Mutating a minibinder against a nuclear transport factor 2 family protein

The target is a nuclear transport factor 2 family protein from Sphingobacterium, or possibly one domain of it. Its binding site spans helices, strands and loops, and mixes hydrophobic side chains with polar and charged ones.

Target sequence: MKDQIFKLEKAYWTGMENHDLETVTNLTYFPCVLASKNGPRIMTEDDFKKVFEQAEGMEMKVNKIDDVKFHNASDEVAVIAYRIELMHKVKGEEVISKCACSSTWLKIENTWKCIQHAEADIELE

Starting minibinder, 87 residues: MKKEKSEVEELTKEEVEKLLAGKSLKELIEFIMYYLYYGSRSVTLTNSDGDEKTLYRSGSGPFLMYFDLMILLEDFEDIKGIKFERR

The two are predicted to dock like this:
Amino acid sequence: MKDQIFKLEKAYWTGMENHDLETVTNLTYFPCVLASKNGPRIMTEDDFKKVFEQAEGMEMKVNKIDDVKFHNASDEVAVIAYRIELMHKVKGEEVISKCACSSTWLKIENTWKCIQHAEADIELE
Amino acid sequence: MKKEKSEVEELTKEEVEKLLAGKSLKELIEFIMYYLYYGSRSVTLTNSDGDEKTLYRSGSGPFLMYFDLMILLEDFEDIKGIKFERR
Repeated sequence: MKDQIFKLEKAYWTGMENHDLETVTNLTYFPCVLASKNGPRIMTEDDFKKVFEQAEGMEMKVNKIDDVKFHNASDEVAVIAYRIELMHKVKGEEVISKCACSSTWLKIENTWKCIQHAEADIELE
Repeated sequence: MKKEKSEVEELTKEEVEKLLAGKSLKELIEFIMYYLYYGSRSVTLTNSDGDEKTLYRSGSGPFLMYFDLMILLEDFEDIKGIKFERR
């Protein structure tokens, strides 16, 4: 189960890198619960599509994912946590960032969907 | 533990008015994200009622940060103050 869920988590990030709305939408349960340093949020499908469209053209790549932790609460509920390092391009310049992430996956009709994602920014210094 | 000095830059009223003139919400968010990526630890906005919102860089890159900023700013009107806390 760990390898299956980690594969789905990576597919989600690949979808974000490639601006692949269909892939990311199919992996997301709506509404999805989000949290970051800017506070908790509920993401509806409409808000998700709006943001995804507006963020088009913003470049981001996953450099690496490590320190993976995994817990399956049941055969239908899995939680994964990890560190991720990203490269962004902003006005042609590279920015490296890191965060600690967690995601909760729920199995619905033999299909896994992300129901929750949280991020904590990690300062590089 | 060693700590770098934080530097705070507050825009003048005229600078805020010039910055906001003709900007869409998307343009404002992109402006804020630029500063958060390039050296600001936070950006604080103040409205005409004196309410403040402080916005932070997240590690996830553009999607989650853009979503947070869109939701936080969608109904935050009459911005009169902008303050940057530098890294």

All structures and binding outcomes here are computed, not measured. Each step mutates the parent, meaning the best binder so far, and mutations carry forward only when the variant replaces it.

Step 1 changes phenylalanine 63 to tyrosine in the binder's third helix. Phe63 rests against target Met16, Phe48, Val51 and Phe52. Given this mutation, the model expects essentially unaltered binding, and the parent stays. Tyr63 touches target Met16, Phe52 and Ala55, and hydrogen-bonds to His19 and the Met16 backbone. Those bonds may only repay the cost of removing its hydroxyl from water.

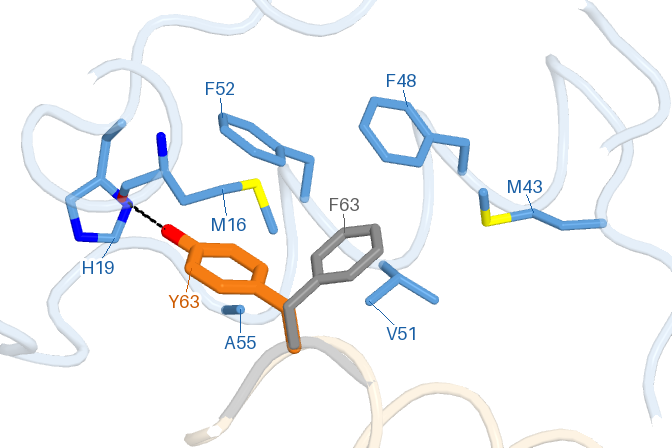
Phenylalanine 63 to tyrosine, with the old side chain gray, the new one orange, and target residues including Met16, His19 and Phe52 blue. The close-ups each come from a single predicted structure, whose polar contacts are dashed; the text counts only contacts that most of the models share.

Step 2 changes lysine 26 to isoleucine, phenylalanine 63 to valine and glutamate 74 to alanine. Lys26, in the second helix, hydrogen-bonds to the target's Gln54 backbone, Phe63 occupies its hydrophobic patch, and Glu74 grazes target Lys50. In this variant, the binder's predicted hold is weaker. Val63 reaches only target Met16 and Phe52, so it may underfill the patch, though the other mutations could contribute.

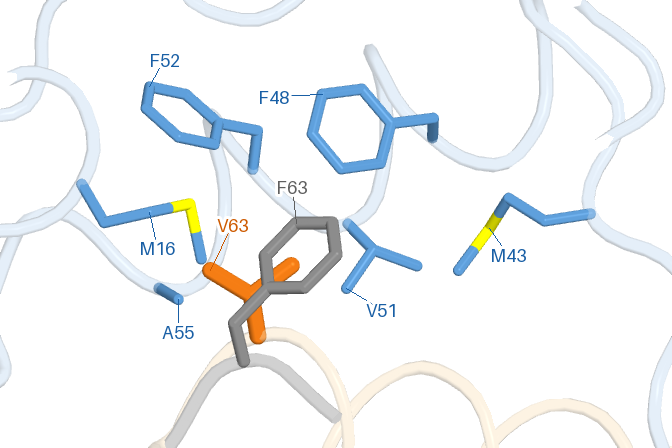
Phenylalanine 63 to valine, with target Met16, Phe48, Val51 and Phe52.

Step 3 changes leucine 55 to glutamine in the third strand, where Leu55 brushes target Asn38. With this mutation, predicted affinity stays about the same, so the parent is kept. Gln55 lies more firmly against Asn38, but polar contacts lost elsewhere may offset that.

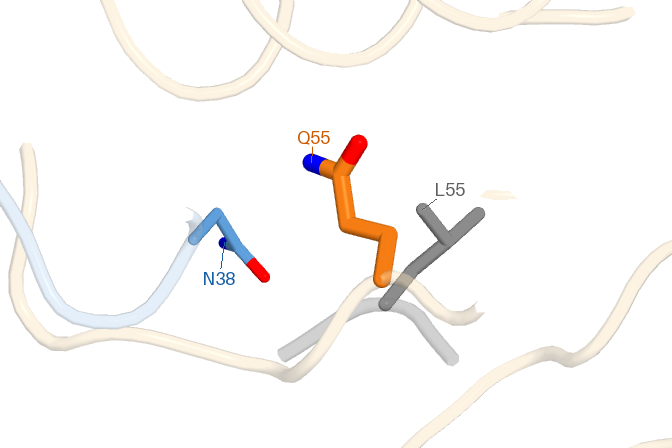
Leucine 55 to glutamine, beside target Asn38.

Step 4 changes lysine 26 to glutamine, tyrosine 34 to phenylalanine and isoleucine 71 to glutamine. On the target, Lys26 bonds to the Gln54 backbone, Tyr34 touches Val90 and Lys91, and Ile71 meets Arg41. The variant roughly keeps its predicted affinity and is not adopted. Gln26 and Phe34 preserve the old contacts, suggesting that neither the lysine's charge nor the tyrosine's hydroxyl is essential.

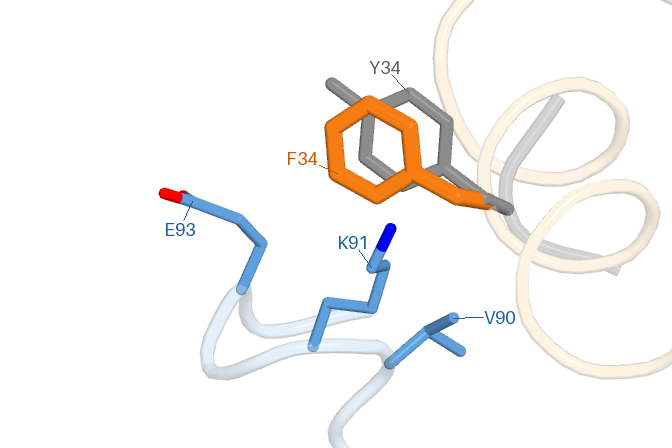
Tyrosine 34 to phenylalanine, with target Val90, Lys91 and Glu93.

Step 5 changes isoleucine 71 to threonine, leucine 72 to valine and glutamate 77 to tyrosine. The first two lean on target Arg41, while loop residue Glu77 has no lasting contact. Under this variant, the modelled interaction is largely unaffected, and the parent stands. Thr71 still meets Arg41, Val72 skims it and Tyr77 finds no steady partner, so these positions seem peripheral.

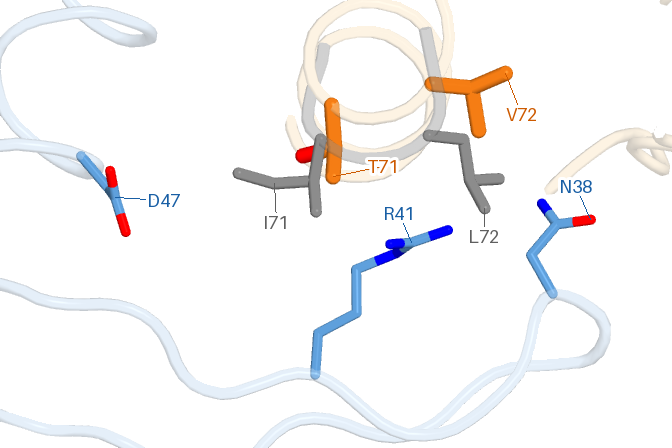
Isoleucine 71 to threonine and leucine 72 to valine, with target Asn38, Arg41 and Asp47.

Step 6 changes arginine 57 to phenylalanine and glycine 61 to serine in the loop before the third helix, and aspartate 68 to glutamate within that helix. On the target, Arg57 forms a salt bridge with Asp121, Gly61 grazes Leu86 and His88, and Asp68 engages Ser36, Asn38 and Arg41. Given these mutations, the model expects improved binding, and the variant becomes the parent. Ser61 touches target Trp13 and hydrogen-bonds to Glu119 through both backbone and side chain. Phe57 brushes target Lys37, while Glu68 bonds to Ser36 and Asn38 but lacks the Arg41 salt bridge. Serine plausibly anchors the loop, although its effect is not isolated.

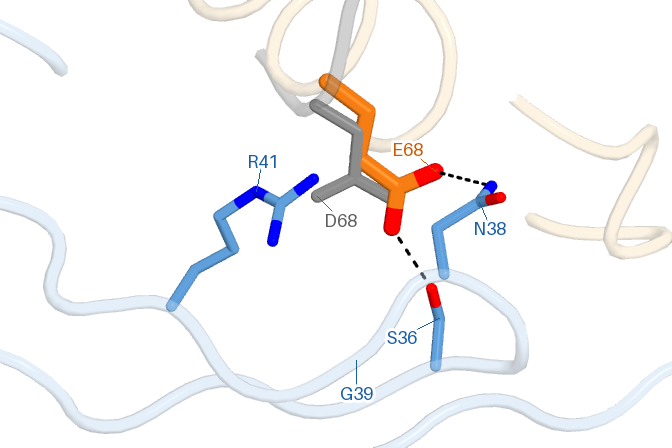
Aspartate 68 to glutamate, with target Ser36, Asn38 and Arg41.

Step 7 changes leucine 55 to serine, phenylalanine 63 to tryptophan and methionine 70 to histidine. In this parent, Leu55 touches target Asn38; Phe63 meets Met16, His19, Ala55 and Met60; and Met70 meets Lys50 and Val51. The variant's predicted hold is about unchanged, and it is set aside. Trp63 fits against target Met16, Phe48, Val51 and Phe52, and His70 adds a hydrogen bond to Gln54. The patch apparently accepts a larger ring.

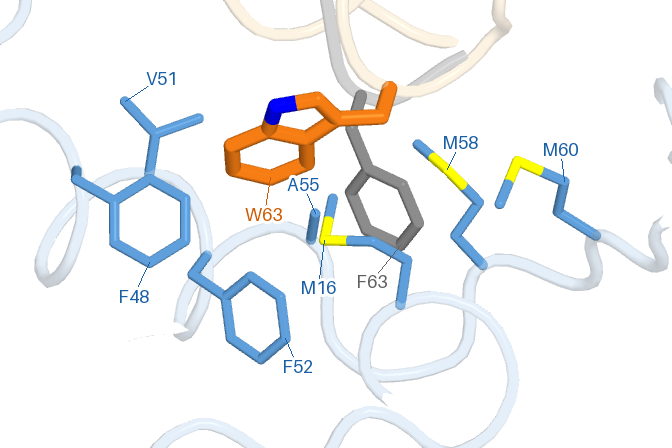
Phenylalanine 63 to tryptophan, with target Met16, Phe48, Val51 and Phe52.

Step 8 changes serine 60 to histidine, serine 61 to tyrosine and phenylalanine 63 to leucine. Ser60 skims target Cys99 and Glu119, Ser61 bonds to Glu119, and Phe63 sits in the Met16 patch. With these mutations, predicted affinity decreases. His60 gains a backbone bond to target His88, and Leu63 stays in the patch. Tyr61 touches target Trp13 and Met16 but gives up the Glu119 bonds, a likely cost.

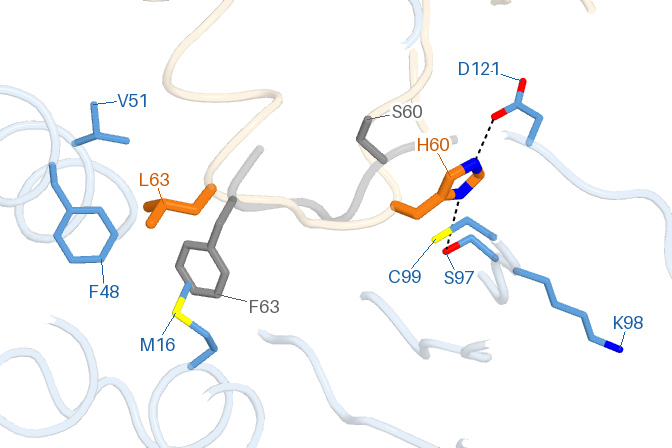
Serine 60 to histidine and phenylalanine 63 to leucine, with target Met16, Phe48, Val51 and Cys99.

Step 9 changes isoleucine 29 to valine, serine 58 to valine and glutamate 68 to arginine. Ile29 grazes target Gln54, Ser58 bonds backbone to backbone with Asp121, and Glu68 bonds to Ser36 and Asn38. The variant loses predicted affinity. Val58 touches target Lys37 without the Asp121 bond, and Arg68 bonds to the Asn38 and Gly39 backbones. A disturbed loop or a positive charge near target Arg41 could be responsible.

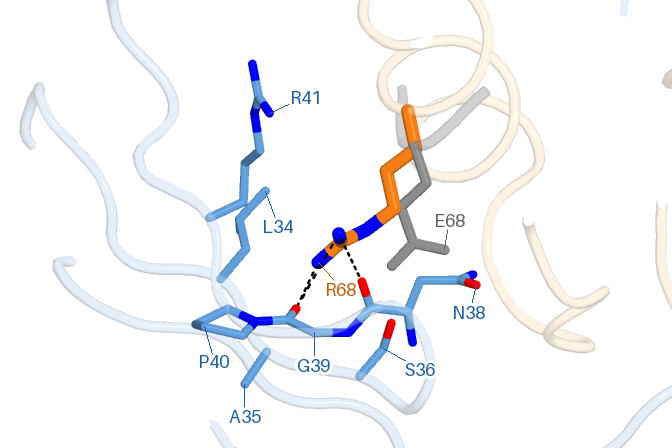
Glutamate 68 to arginine, with target Ser36, Asn38, Gly39 and Arg41.

Step 10 changes tyrosine 34 to arginine, serine 58 to alanine and glutamate 68 to proline. Tyr34 lies against target Val90 and Lys91, Ser58 bonds to Asp121, and Glu68 to Ser36 and Asn38. Under this variant, the modelled interaction is disfavoured. Arg34 retains only target Val90, and the hydrogen bonds from positions 58 and 68 disappear. Proline, lacking a backbone amide hydrogen, may also strain the third helix.

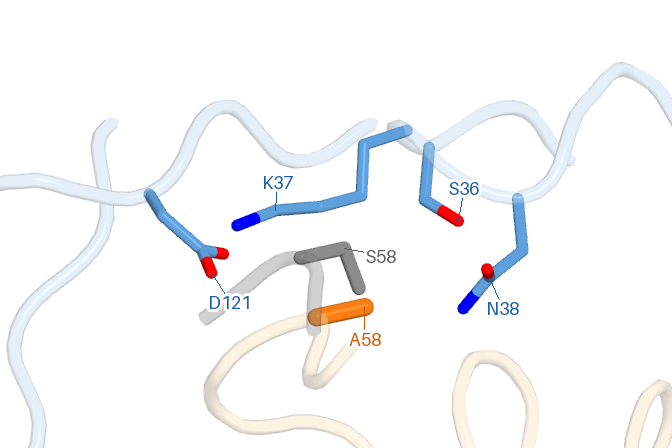
Serine 58 to alanine, with target Ser36, Lys37, Asn38 and Asp121.

Step 11 changes glutamate 68 to aspartate, shortening the side chain that bonds to target Ser36 and Asn38. Given this reversion, the model expects improved binding, and the variant becomes the parent. Asp68 keeps a bond to Ser36 and recovers the salt bridge with target Arg41, probably because its carboxylate is better placed here. This suggests that the gain in step 6 comes from position 57, 61 or both.

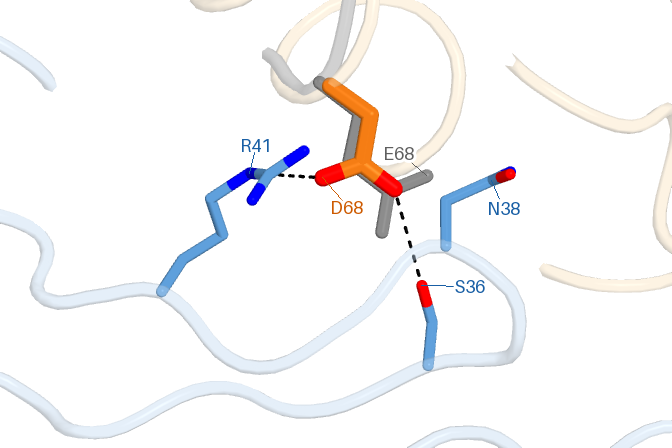
Glutamate 68 to aspartate, with target Ser36, Asn38 and Arg41.

Step 12 changes phenylalanine 57 to tryptophan, proline 62 to leucine and phenylalanine 63 to tryptophan. Phe57's backbone bonds to target Lys37; Pro62 meets Met58, Met60 and His88; and Phe63 fills the Met16 patch. In this variant, the predicted hold is weaker. Trp57 and Leu62 keep the old partners and Trp63 remains in the patch, so contacts explain little. Since step 7 tolerates Trp63, one suspect is the loss of proline's rigidity where the helix begins.

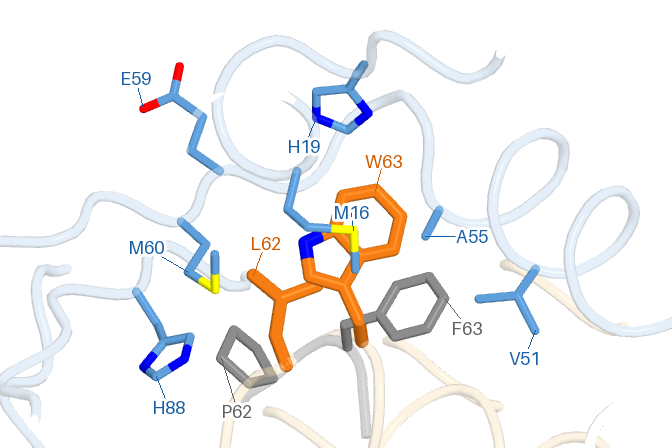
Phenylalanine 63 to tryptophan and proline 62 to leucine, with target Met16, His19, Met60 and His88.

Step 13 changes isoleucine 71 to glutamate. In this parent, Ile71 only brushes target Arg41. With this mutation, predicted affinity decreases. Glu71 forms a salt bridge with Arg41, while binder Asp68 loses its bond to target Ser36. The neighbouring acids may repel each other and compete for the arginine, so an added salt bridge need not help.

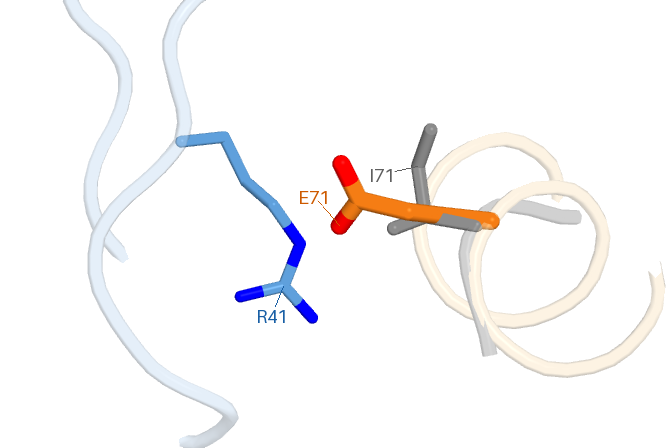
Isoleucine 71 to glutamate, beside target Arg41.

Step 14 changes serine 58, serine 61 and proline 62 each to leucine. Ser58 touches target Lys37; Ser61 engages Trp13 and Glu119; and Pro62 meets Met58, Met60 and His88. The variant loses a great deal of predicted affinity. Leu61 keeps the backbone bond to target Glu119 but loses the side-chain bond and the Trp13 contact, and Leu62 leaves Met60. The bulkier residues probably distort this closely fitted turn.

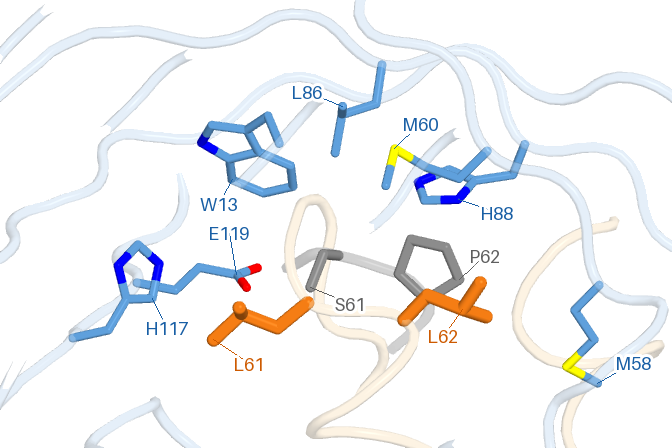
Serine 61 to leucine and proline 62 to leucine, with target Trp13, Met58, His88 and Glu119.

Step 15 changes proline 62 to arginine, leucine 64 to histidine and tyrosine 66 to arginine, all in the third helix. Pro62 meets target Met58, Met60 and His88; Leu64 touches Ser36 and Glu119; and Tyr66 touches Gln54, Ala55 and Met58. Under this variant, the modelled interaction is strongly disfavoured. Arg62 instead reaches target Glu9, Tyr12, Trp13 and His117, His64 bonds to Ala35 and Ser36, and Arg66 leaves Met58. Charges facing the methionines plausibly push the binder into a poorer position.

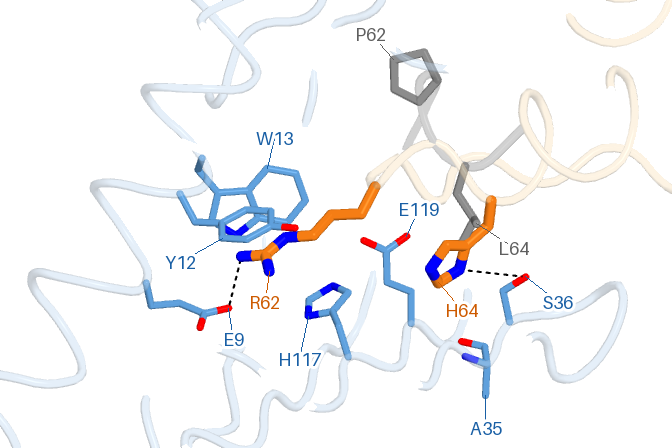
Proline 62 to arginine and leucine 64 to histidine, with the old binder overlaid on the new pose, near target Glu9, Trp13 and Ser36.

Step 16 changes glycine 59 to asparagine, tyrosine 66 to isoleucine and aspartate 68 to glutamate. Gly59's backbone bonds to target Asp121; Tyr66 touches Gln54, Ala55 and Met58; and Asp68 engages Ser36 and Arg41. Given these mutations, the model expects improved binding, and the variant becomes the parent. Asn59 and Ile66 keep the old partners, and Glu68 this time retains the Arg41 salt bridge. Binder Leu25 and Ile29 gain contact with target Gln54, and Lys26 with Glu56. The smaller Ile66 may let the second helix approach, but no single mutation can be credited.

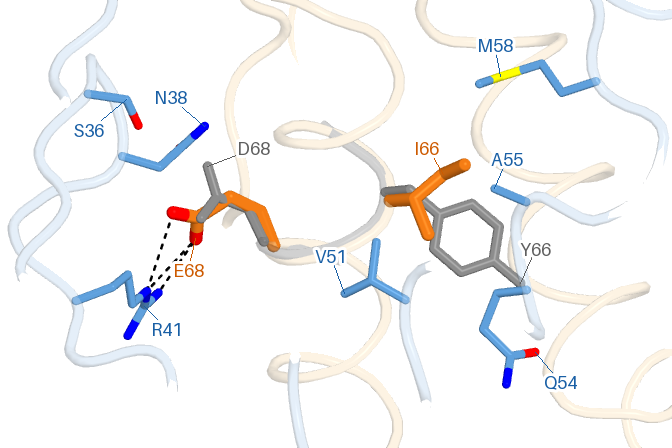
Tyrosine 66 to isoleucine and aspartate 68 to glutamate, with target Asn38, Arg41, Gln54 and Met58.

Step 17 changes tyrosine 56 to tryptophan, serine 58 to isoleucine and phenylalanine 63 to lysine. Tyr56 engages target Lys37 and Asn38, Ser58 meets Lys37 and bonds to Asp121, and Phe63 fills the Met16 patch. In this variant, the predicted hold is far weaker. Trp56 preserves the old contacts, but Ile58 loses the Asp121 bond. Lys63 bonds to target His19 and the Met16 backbone, probably too little compensation for a charge in hydrophobic surroundings.

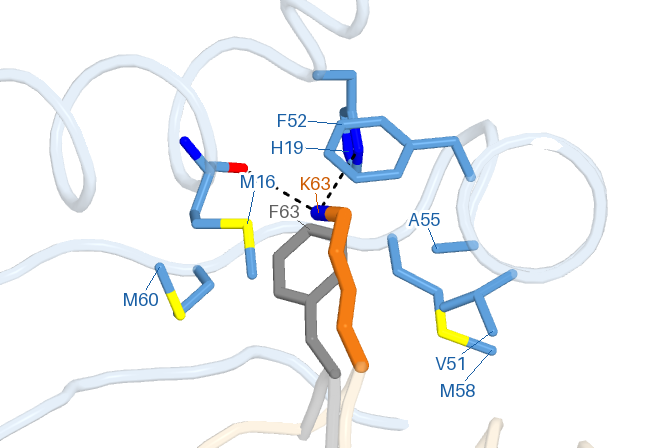
Phenylalanine 63 to lysine, with target Met16, His19, Val51 and Phe52.

Step 18 changes serine 61 to leucine, isoleucine 66 to valine and phenylalanine 67 to aspartate. Ser61 engages target Trp13 and Glu119; Ile66 touches Gln54, Ala55 and Met58; and Phe67 spans Leu34, Arg41, Met43, Asp47 and Val51. The variant loses much of its predicted affinity. Asp67 forms a salt bridge with target Arg41 but leaves Leu34 and Asp47, Val66 misses Met58, and Leu61 lacks the side-chain bond to Glu119. Lost hydrophobic coverage and a looser loop probably both contribute.

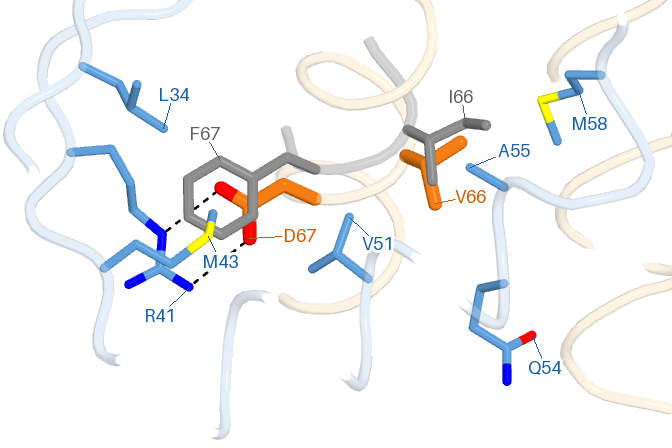
Phenylalanine 67 to aspartate and isoleucine 66 to valine, with target Leu34, Arg41, Met43 and Met58.

The best design overall comes from step 16 and is predicted to bind far better than the start, with a confidently modelled interface. It carries arginine 57 to phenylalanine, glycine 59 to asparagine, glycine 61 to serine, tyrosine 66 to isoleucine and aspartate 68 to glutamate.

Final sequence: MKKEKSEVEELTKEEVEKLLAGKSLKELIEFIMYYLYYGSRSVTLTNSDGDEKTLYFSNSSPFLMIFELMILLEDFEDIKGIKFERR

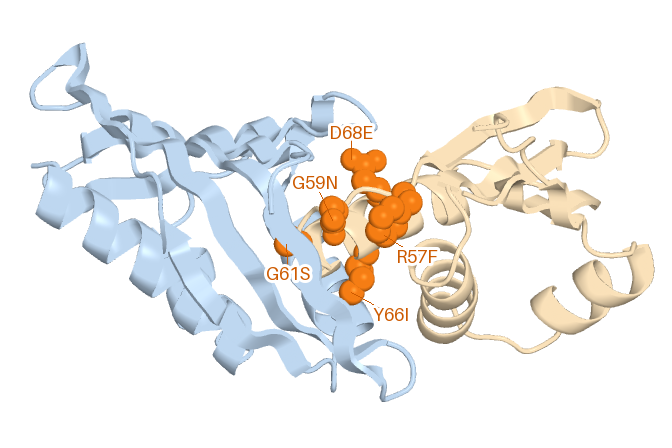
The final complex, with the target pale blue, the binder pale orange, and side chains that differ from the start as orange spheres.

Against this target, the predictions favour a hydrophobic face on the binder's third helix: proline at 62 against target Met58, Met60 and His88, an aromatic ring at 63 against Met16 and Phe52, isoleucine at 66 beside Ala55, and phenylalanine at 67 over Leu34 and Met43. Around that core they favour small polar loop residues, with binder Ser61 bonding to target Glu119 and Ser58 to Asp121. Position 68 suits an acid that reaches target Arg41; aspartate wins the only direct comparison, although the best design has glutamate. Binder positions 26, 34, 55, 71 and 72 appear to tolerate modest changes.

The predictions disfavour another acid at 71. On the less direct evidence of combined mutations, they also argue against charges on the hydrophobic face, valine at 63, arginine or proline at 68, and bulky replacements at 58, 61 and 62.